# Side-chain requirements at a nanobody interface with a DUF1330 protein

A surface made of both helices and β-strands poses a mixed chemical problem. A binder must cover exposed hydrocarbon while finding partners for the charged side chains and backbone groups that it takes away from water. The site considered here, on a DUF1330 domain-containing protein from Actinomycetes, is of this kind, and the binder is a nanobody (VHH). None of these nanobodies has been made or assayed; their structures and binding outcomes are all computed.

Target sequence: MSDAPEGPIRLCCLLWAHGGEAEALHAYEDRVLKLISEHGGEVVHRAFADDAPGQPDEVQLFRFPDQASLDAYLSDERRTALSAERDAAVARTELFPVRF

Starting nanobody: QVQLVESGGGLVQAGGSLRLSCAASGFTFSTYDMGWYRQAPGKQRELVAAITNEGRTNYADFVKGRFTISRGNAKNTVYLQMNSLSVEDTAVYYCATLLFDSPDNPNALYWGQGTQVTVSS

Modelled complex:
């Protein structure tokens, strides 16, 4: 017998910078990832890739306790206010559910 | 649990119209941008249209002028009105929640199961 538990939301994020903008991407992510804990979330791992064609500049694993917490983070005005900085630095983002 | 359920697909003659709907639940719908994608057999899934949470729209070049994306936030539903359909529009159409760094390259987080659209000559 087992429960059907409602687990936390677990995500993988891959980020590619515009050419020459990897440092700006990392700096932007430094700012927005700090907001995750204010919404009950956690950055589980954050990895910075070596330069190579085709691969992302950053890989992130994070979780939130529930969908409402993730939704609140995504709509946080402090995060959305940084959209110009994001657009200047980040060329591509992939975000998808994972298990860990 | 996030759910996206597409409906409105089917068989239609070339030149005809279809209206797709995507009913959403399990998340704060008004927070997310939304999009429609399609995938024909043997082809990569491709963005058809996107709409931001504020209502701003973007369309792939191949569908501009023929299709209209819209959303009803009170009904948690996104729509795709498809007019002047041709055989090349035959595909499975998927609804998705989007997270943007831009409307031109949105990131799809959650996906529906898809609805088949078949256009006959």

Residues are numbered sequentially along each chain, without an antibody numbering scheme. In the starting model, the nanobody's CDR1 loop meets the helical target residues Gln67, Asp71 and Leu74. CDR3 reaches target Leu74 and Arg86 and follows the strand from Ala91 to Pro97. Each mutant is made from, and compared with, the parent sequence, meaning the best design up to that point.

## CDR3 along the target strand

Leu109His replaces a binder leucine that rests against target Leu95, Phe96 and Pro97. The mutant is far less likely to bind, by the model. No reliable bound structure emerges, but a polar imidazole is plausibly a poor partner for these nonpolar residues.

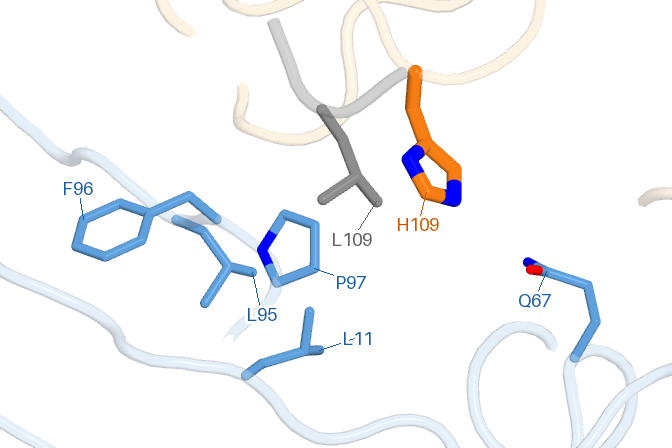
Leu109His, with the old side chain in gray, the new one in orange, and target Leu11, Gln67, Leu95, Phe96 and Pro97 in blue. Each close-up shows one of several predicted models, with close polar atoms joined by dashes; the text follows the consensus of the predictions, so the two can differ.

Asn107Thr alters a binder residue that lies along target Thr93, Glu94 and Leu95 and hydrogen-bonds to the Leu95 backbone. The substitution is predicted to strengthen binding and enters the parent sequence. Threonine concentrates its contact on target Thr93 and bonds to that residue's backbone instead. Its compact, less flexible side chain may sit more easily beside the strand.

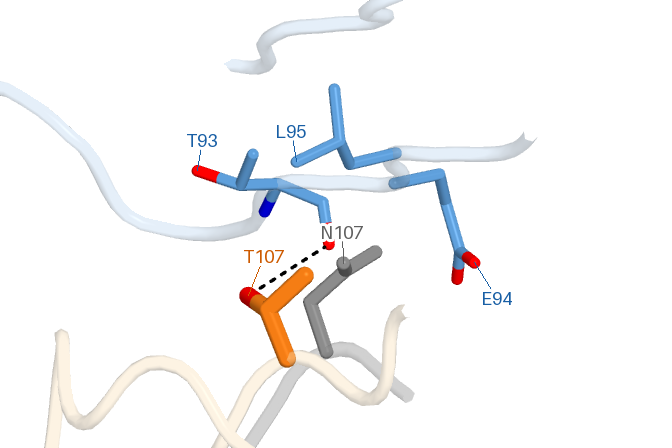
Asn107Thr beside target Thr93, Glu94 and Leu95.

In the new parent sequence, binder Leu109 leans on target Leu95, and Leu109Val shortens it by one carbon. This mutant underperforms severely in silico and cannot be placed on the target with confidence. Since valine is also nonpolar, the likely deficit is one of reach or shape.

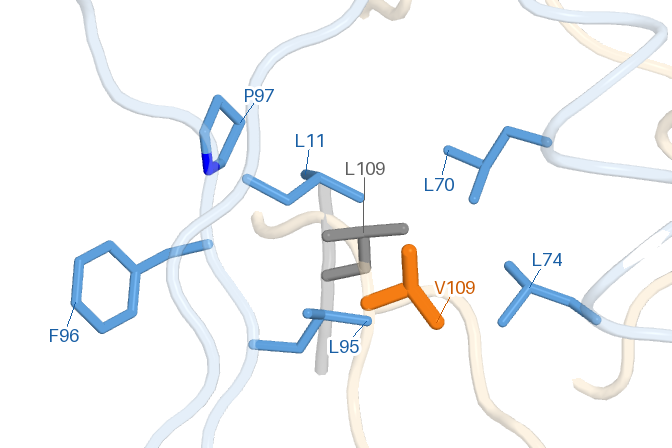
Leu109Val near target Leu11, Leu70, Leu74 and Leu95.

Leu109Ile keeps the volume of the side chain that meets target Leu95 but moves its branch point toward the backbone. The result is a poorer predicted binder. Isoleucine still touches Leu95, so the contacts alone do not explain the loss; β-branching may make the fit less exact.

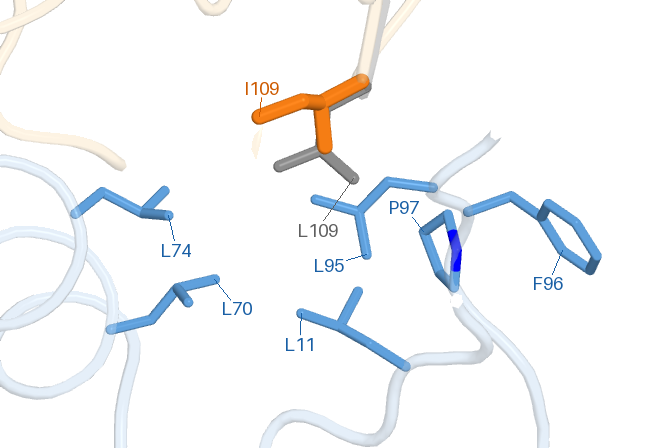
Leu109Ile with target Leu95, Phe96, Pro97 and neighboring leucines.

With Leu109Ala, the same leucine facing target Leu95 is cut back to a methyl group. Binding is predicted to weaken greatly, and the model finds no dependable arrangement of the complex. Alanine is presumably too small to cover the hydrophobic patch.

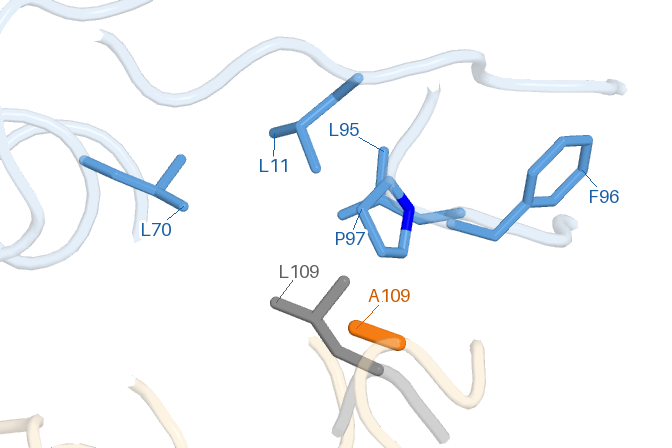
Leu109Ala opposite target Leu11, Leu70, Leu95, Phe96 and Pro97.

## The helix at Gln67 and Asp71 and the adjoining strand

Thr28His changes a CDR1 residue that sits against target Asp71 and hydrogen-bonds to it through both backbone and side chain. By the model, this mutant is less likely to bind. Only the backbone bond survives, which suggests that the short threonine places a donor beside the carboxylate in a way that histidine cannot.

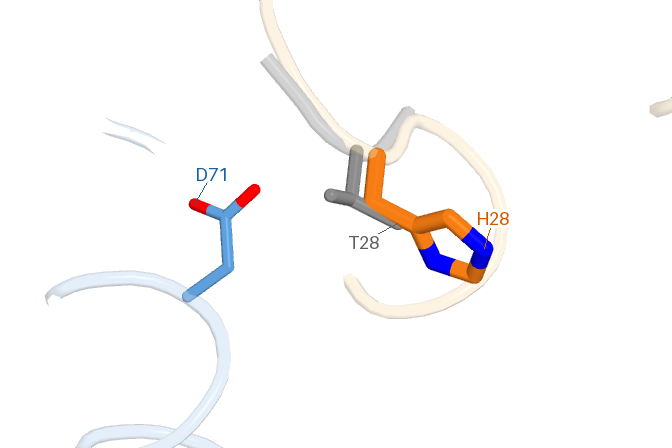
Thr28His next to target Asp71.

Thr107Ala/Tyr110Phe removes hydroxyl groups from binder Thr107, which bonds to the backbone of target Thr93, and from binder Tyr110, which bonds to target Gln67 and lies against Gln67 and Pro97. The double mutant underperforms in silico. Both positions keep their packing but lose their hydrogen bonds, while binder Leu99 gains contact with target Leu95. The missing polar interactions are a plausible cause, although the cost cannot be assigned to either substitution.

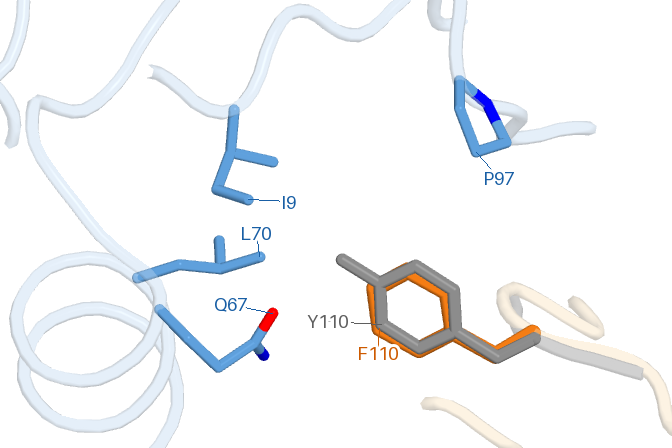
Tyr110Phe among target Ile9, Gln67, Leu70 and Pro97.

Gly26Val/Tyr32Lys alters CDR1, where the glycine only grazes target Gln67, whereas the tyrosine hydrogen-bonds to Gln67 and Asp71 and rests on Asp71 and Leu74. The pair gives a much poorer predicted binder, with no trustworthy pose. Lysine might complement the charge of Asp71 but cannot supply an aromatic face, and valine may strain a loop shaped around glycine. Either effect could be responsible.

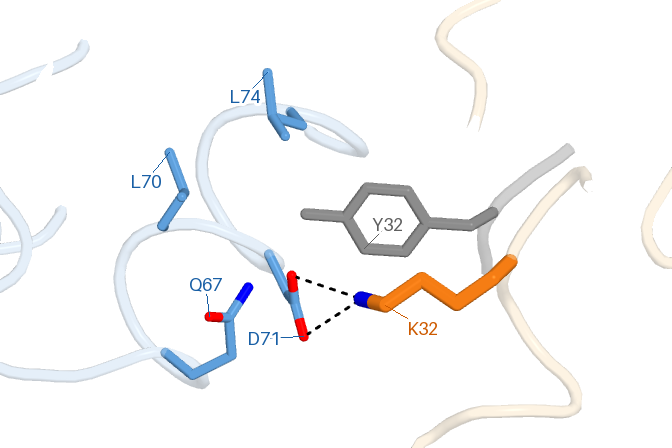
Tyr32Lys facing target Gln67, Leu70, Asp71 and Leu74.

## CDR3 from Leu95 to the helix at Arg86

Leu109Phe puts an aromatic ring in place of the binder leucine that contacts target Leu95. It is predicted to weaken binding. The ring reaches target Leu11 and Leu70 as well as Leu95, binder Leu99 gains Leu95, and binder Phe100 gains target Arg79 and Arg86. However, binder Asp101 no longer lies against Arg86, and binder Thr107 loses its bond to the target Thr93 backbone. The larger residue may displace the loop at a cost that the added packing does not repay.

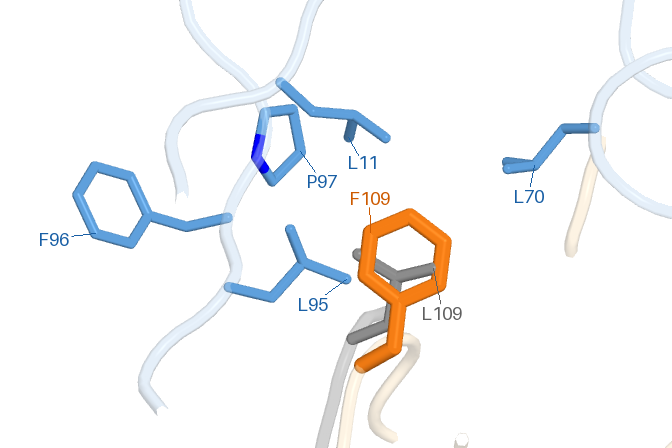
Leu109Phe amid target Leu11, Leu70, Leu95, Phe96 and Pro97.

Asp104Gly removes a CDR3 carboxylate that has no persistent contact with the target. Predicted binding is essentially unchanged, and the parent sequence keeps aspartate. Glycine likewise finds no lasting partner, as expected for a position outside the interface.

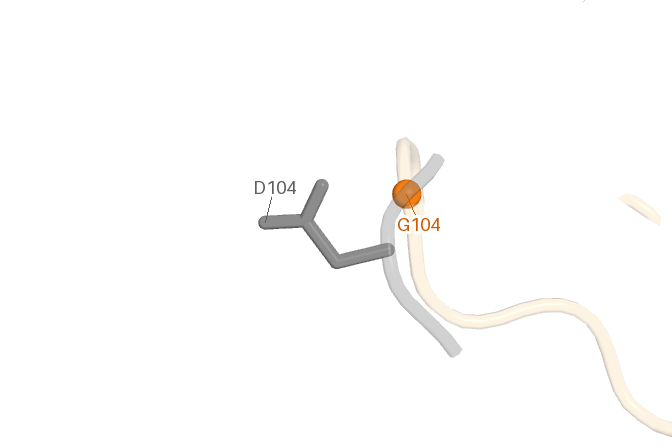
Asp104Gly, with no target residue near enough to be drawn.

Asp101Asn neutralizes a binder residue that lies against target Arg86 and forms a salt bridge with it. The mutant is about as likely to bind, by the model, and is not carried forward. Asparagine merely brushes target Asp87. The salt bridge therefore seems to bring little net benefit, perhaps because water solvates the separated charges about as well.

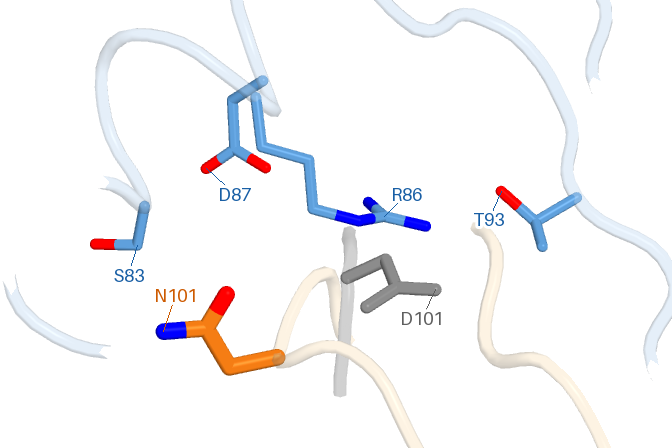
Asp101Asn near target Ser83, Arg86, Asp87 and Thr93.

## CDR3 over Leu74

Leu99Val/Asp101Gln shortens the binder leucine that rests on target Leu74 and replaces the aspartate paired with target Arg86. This mutant outperforms the parent sequence in silico, and both substitutions are retained. Val99 only skims target Leu74 and Leu95, and Gln101 has no stable partner, but binder Phe100 between them now settles against target Leu74, Arg79 and Arg86. The benefit may come from a reseating of this part of the loop.

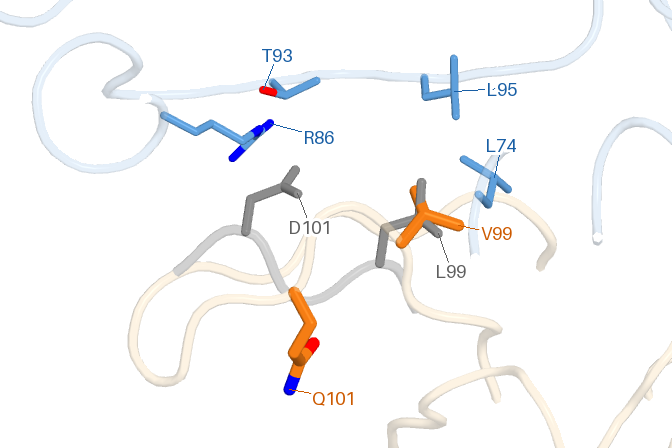
Leu99Val/Asp101Gln with target Leu74, Arg86, Thr93 and Leu95.

Val99Leu restores leucine where valine lightly touches target Leu74 and Leu95, leaving binder Gln101 in place. The reversion is predicted to weaken binding. Leucine regains Leu74 while binder Phe100 loses it. Valine thus contributes in its own right in this background, possibly by leaving room for its neighbor.

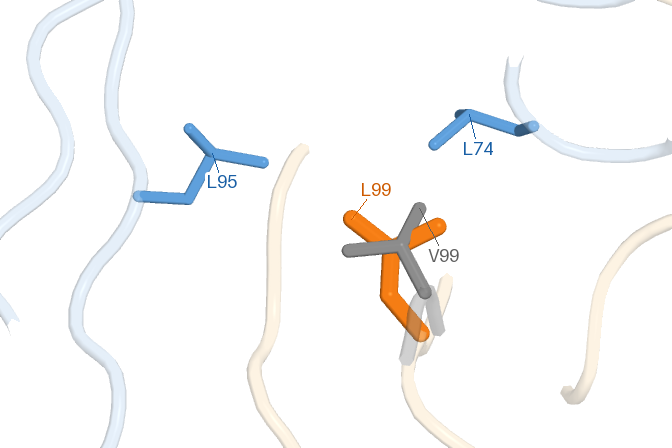
Val99Leu beside target Leu74 and Leu95.

Val99Ile adds a carbon to the same lightly engaged valine while preserving its β-branch. This is a poorer predicted binder. Isoleucine makes firmer contact with target Leu74, and binder Phe100 parts from target Thr93. Because both larger isomers fall short of valine, size appears to matter more here than branching.

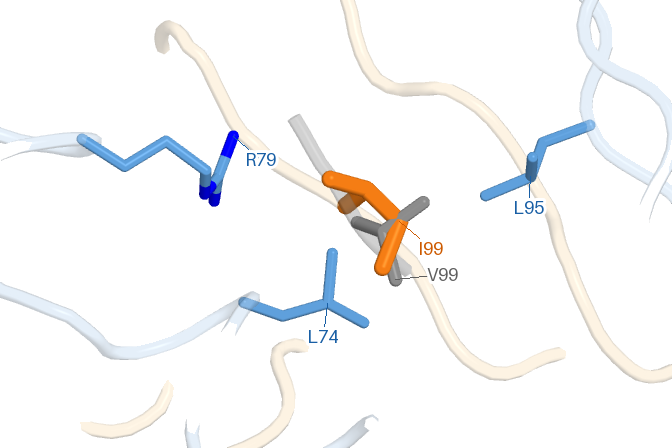
Val99Ile near target Leu74, Arg79 and Leu95.

## The strand at Thr93 to Leu95, and CDR1 at Gln67

Leu109Asn exchanges the binder leucine on target Leu95 for an amide of similar outline. The model makes this mutant far less likely to bind and yields no well-defined complex. An amide is costly to desolvate against hydrocarbon, so the position probably needs leucine's nonpolar character as well as its shape.

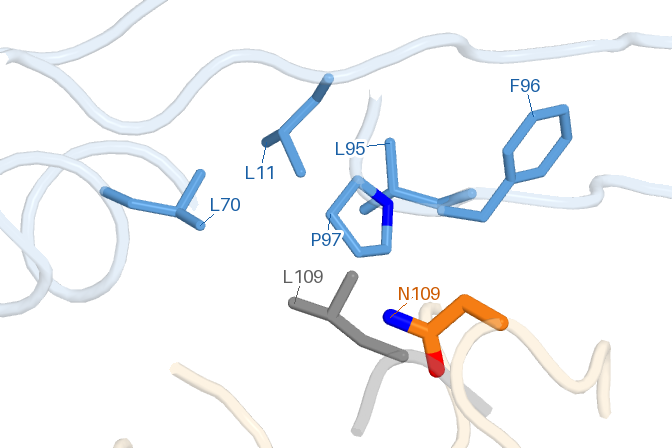
Leu109Asn opposite target Leu11, Leu70, Leu95, Phe96 and Pro97.

Thr107His introduces a ring where the binder threonine now touches target Thr93 and Glu94 and bonds to the Thr93 backbone. The substitution is predicted to weaken binding sharply. Yet histidine bonds to the backbones of Thr93 and Leu95 and lies along Thr93, Glu94 and Leu95. These contacts do not account for the result; the ring may be too bulky for the loop to sit well.

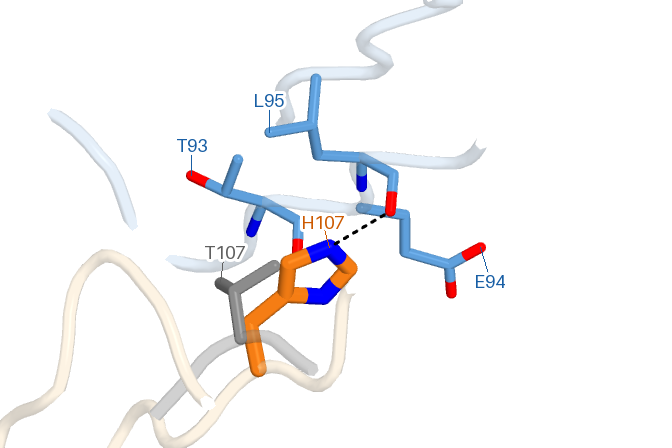
Thr107His along target Thr93, Glu94 and Leu95.

Thr107Asn returns the starting residue in place of the threonine that engages target Thr93 and Glu94. In silico, it underperforms the parent sequence. Asparagine again spans Thr93 to Leu95 and bonds to the Leu95 backbone. Binder Val99 and Leu109 gain contact with target Leu95 and Phe96, respectively, and the backbone of binder Phe100 bonds to target Arg86. The wider contact leaves the loss unexplained, but the preference for threonine holds in both backgrounds examined.

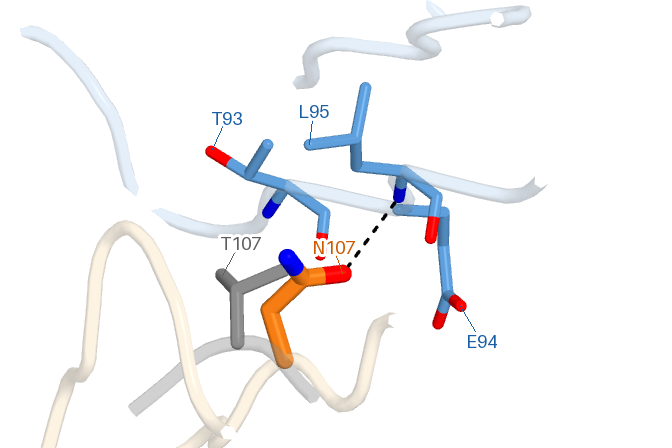
Thr107Asn beside target Thr93, Glu94 and Leu95.

Phe27Ser/Thr107Asn combines that replacement of the threonine at target Thr93 with removal of a CDR1 ring that rests on target Gln67. The double mutant is a far poorer predicted binder. Ser27 makes only glancing contact with target Gln67 and Asp71, while Asn107 touches target Glu94 and Leu95 and bonds to the latter's backbone. The loss exceeds that of Thr107Asn alone, implying a role for Phe27 in covering Gln67 or supporting CDR1.

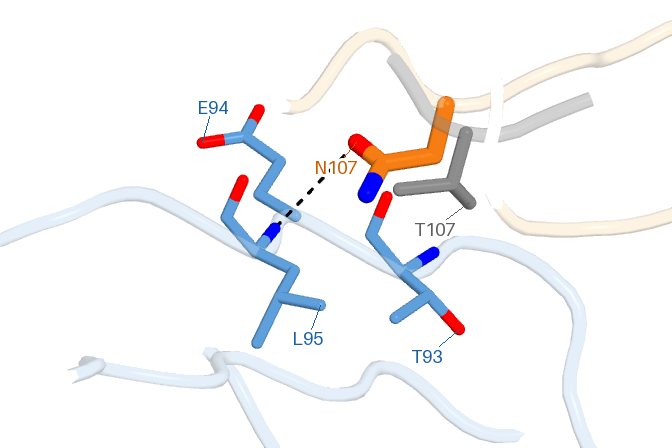
The Thr107Asn substitution of the double mutant, with target Thr93, Glu94 and Leu95.

## CDR3 at Arg79

Phe100Pro replaces a binder ring that contacts target Leu74, Arg79, Arg86, Thr93 and Leu95 with a small residue that constrains the backbone. The mutant is a better predicted binder and becomes the parent sequence. Proline keeps the Leu74 contact and accepts a backbone hydrogen bond from Arg79. Binder Gln101 now lies against target Arg86 and binder Ser102 bonds to target Asp87, although binder Thr107 loses its bond to the target Thr93 backbone and its contact with Glu94. Proline may hold the loop in a shape that presents polar groups to the charged helical residues.

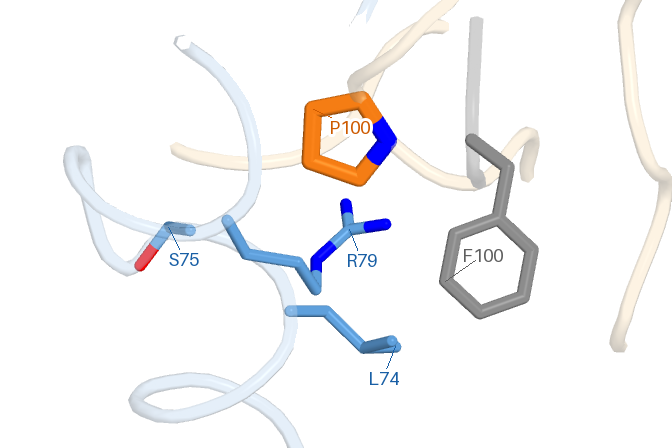
Phe100Pro, with the old binder laid onto the new pose, near target Leu74, Ser75 and Arg79.

## The interface as a whole

The best design overall carries Leu99Val/Phe100Pro/Asp101Gln/Asn107Thr. It is far more likely to bind than the starting nanobody, by the model, and its interface is predicted with confidence.

Final nanobody: QVQLVESGGGLVQAGGSLRLSCAASGFTFSTYDMGWYRQAPGKQRELVAAITNEGRTNYADFVKGRFTISRGNAKNTVYLQMNSLSVEDTAVYYCATLVPQSPDNPTALYWGQGTQVTVSS

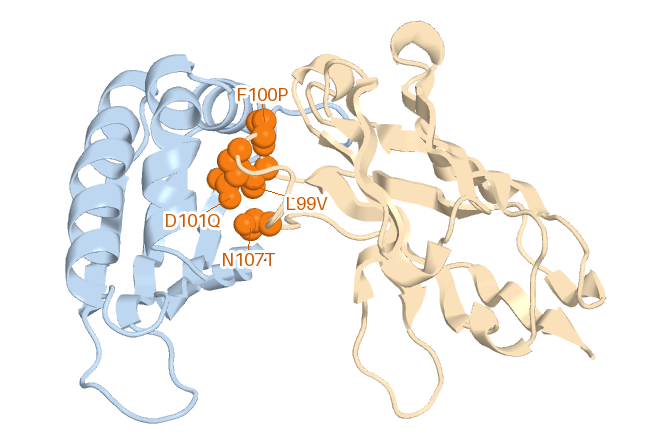
The whole final complex, with the target in pale blue, the binder in pale orange, and side chains that differ from the start as orange spheres.

On the target strand, the predictions favor leucine at binder position 109, against Leu95. Isoleucine and phenylalanine are inferior there, and smaller or polar residues much more so. Position 107 is best served by a compact threonine, which in the final model touches target Thr93 and hydrogen-bonds to Arg86, while binder Asn105 bonds to the backbone of target Val90 and Ala91.

At target Gln67, Asp71 and Leu74, the predictions favor retaining the rings and hydroxyl groups of binder Phe27, Thr28, Tyr32 and Tyr110, although the evidence for the tyrosines comes only from double mutants. Over Leu74 they favor a small valine at binder position 99 followed by proline, with Gln101 and Ser102 meeting target Arg86 and Asp87. A negative charge appears dispensable at binder positions 101 and 104.

The changes to avoid, by the model, are shortening Leu109 or making it polar, placing histidine at 28 or 107, removing the CDR1 aromatic rings, and enlarging Val99. Added contacts are an unreliable guide at this site, where several mutants that touch more of the target are poorer predicted binders.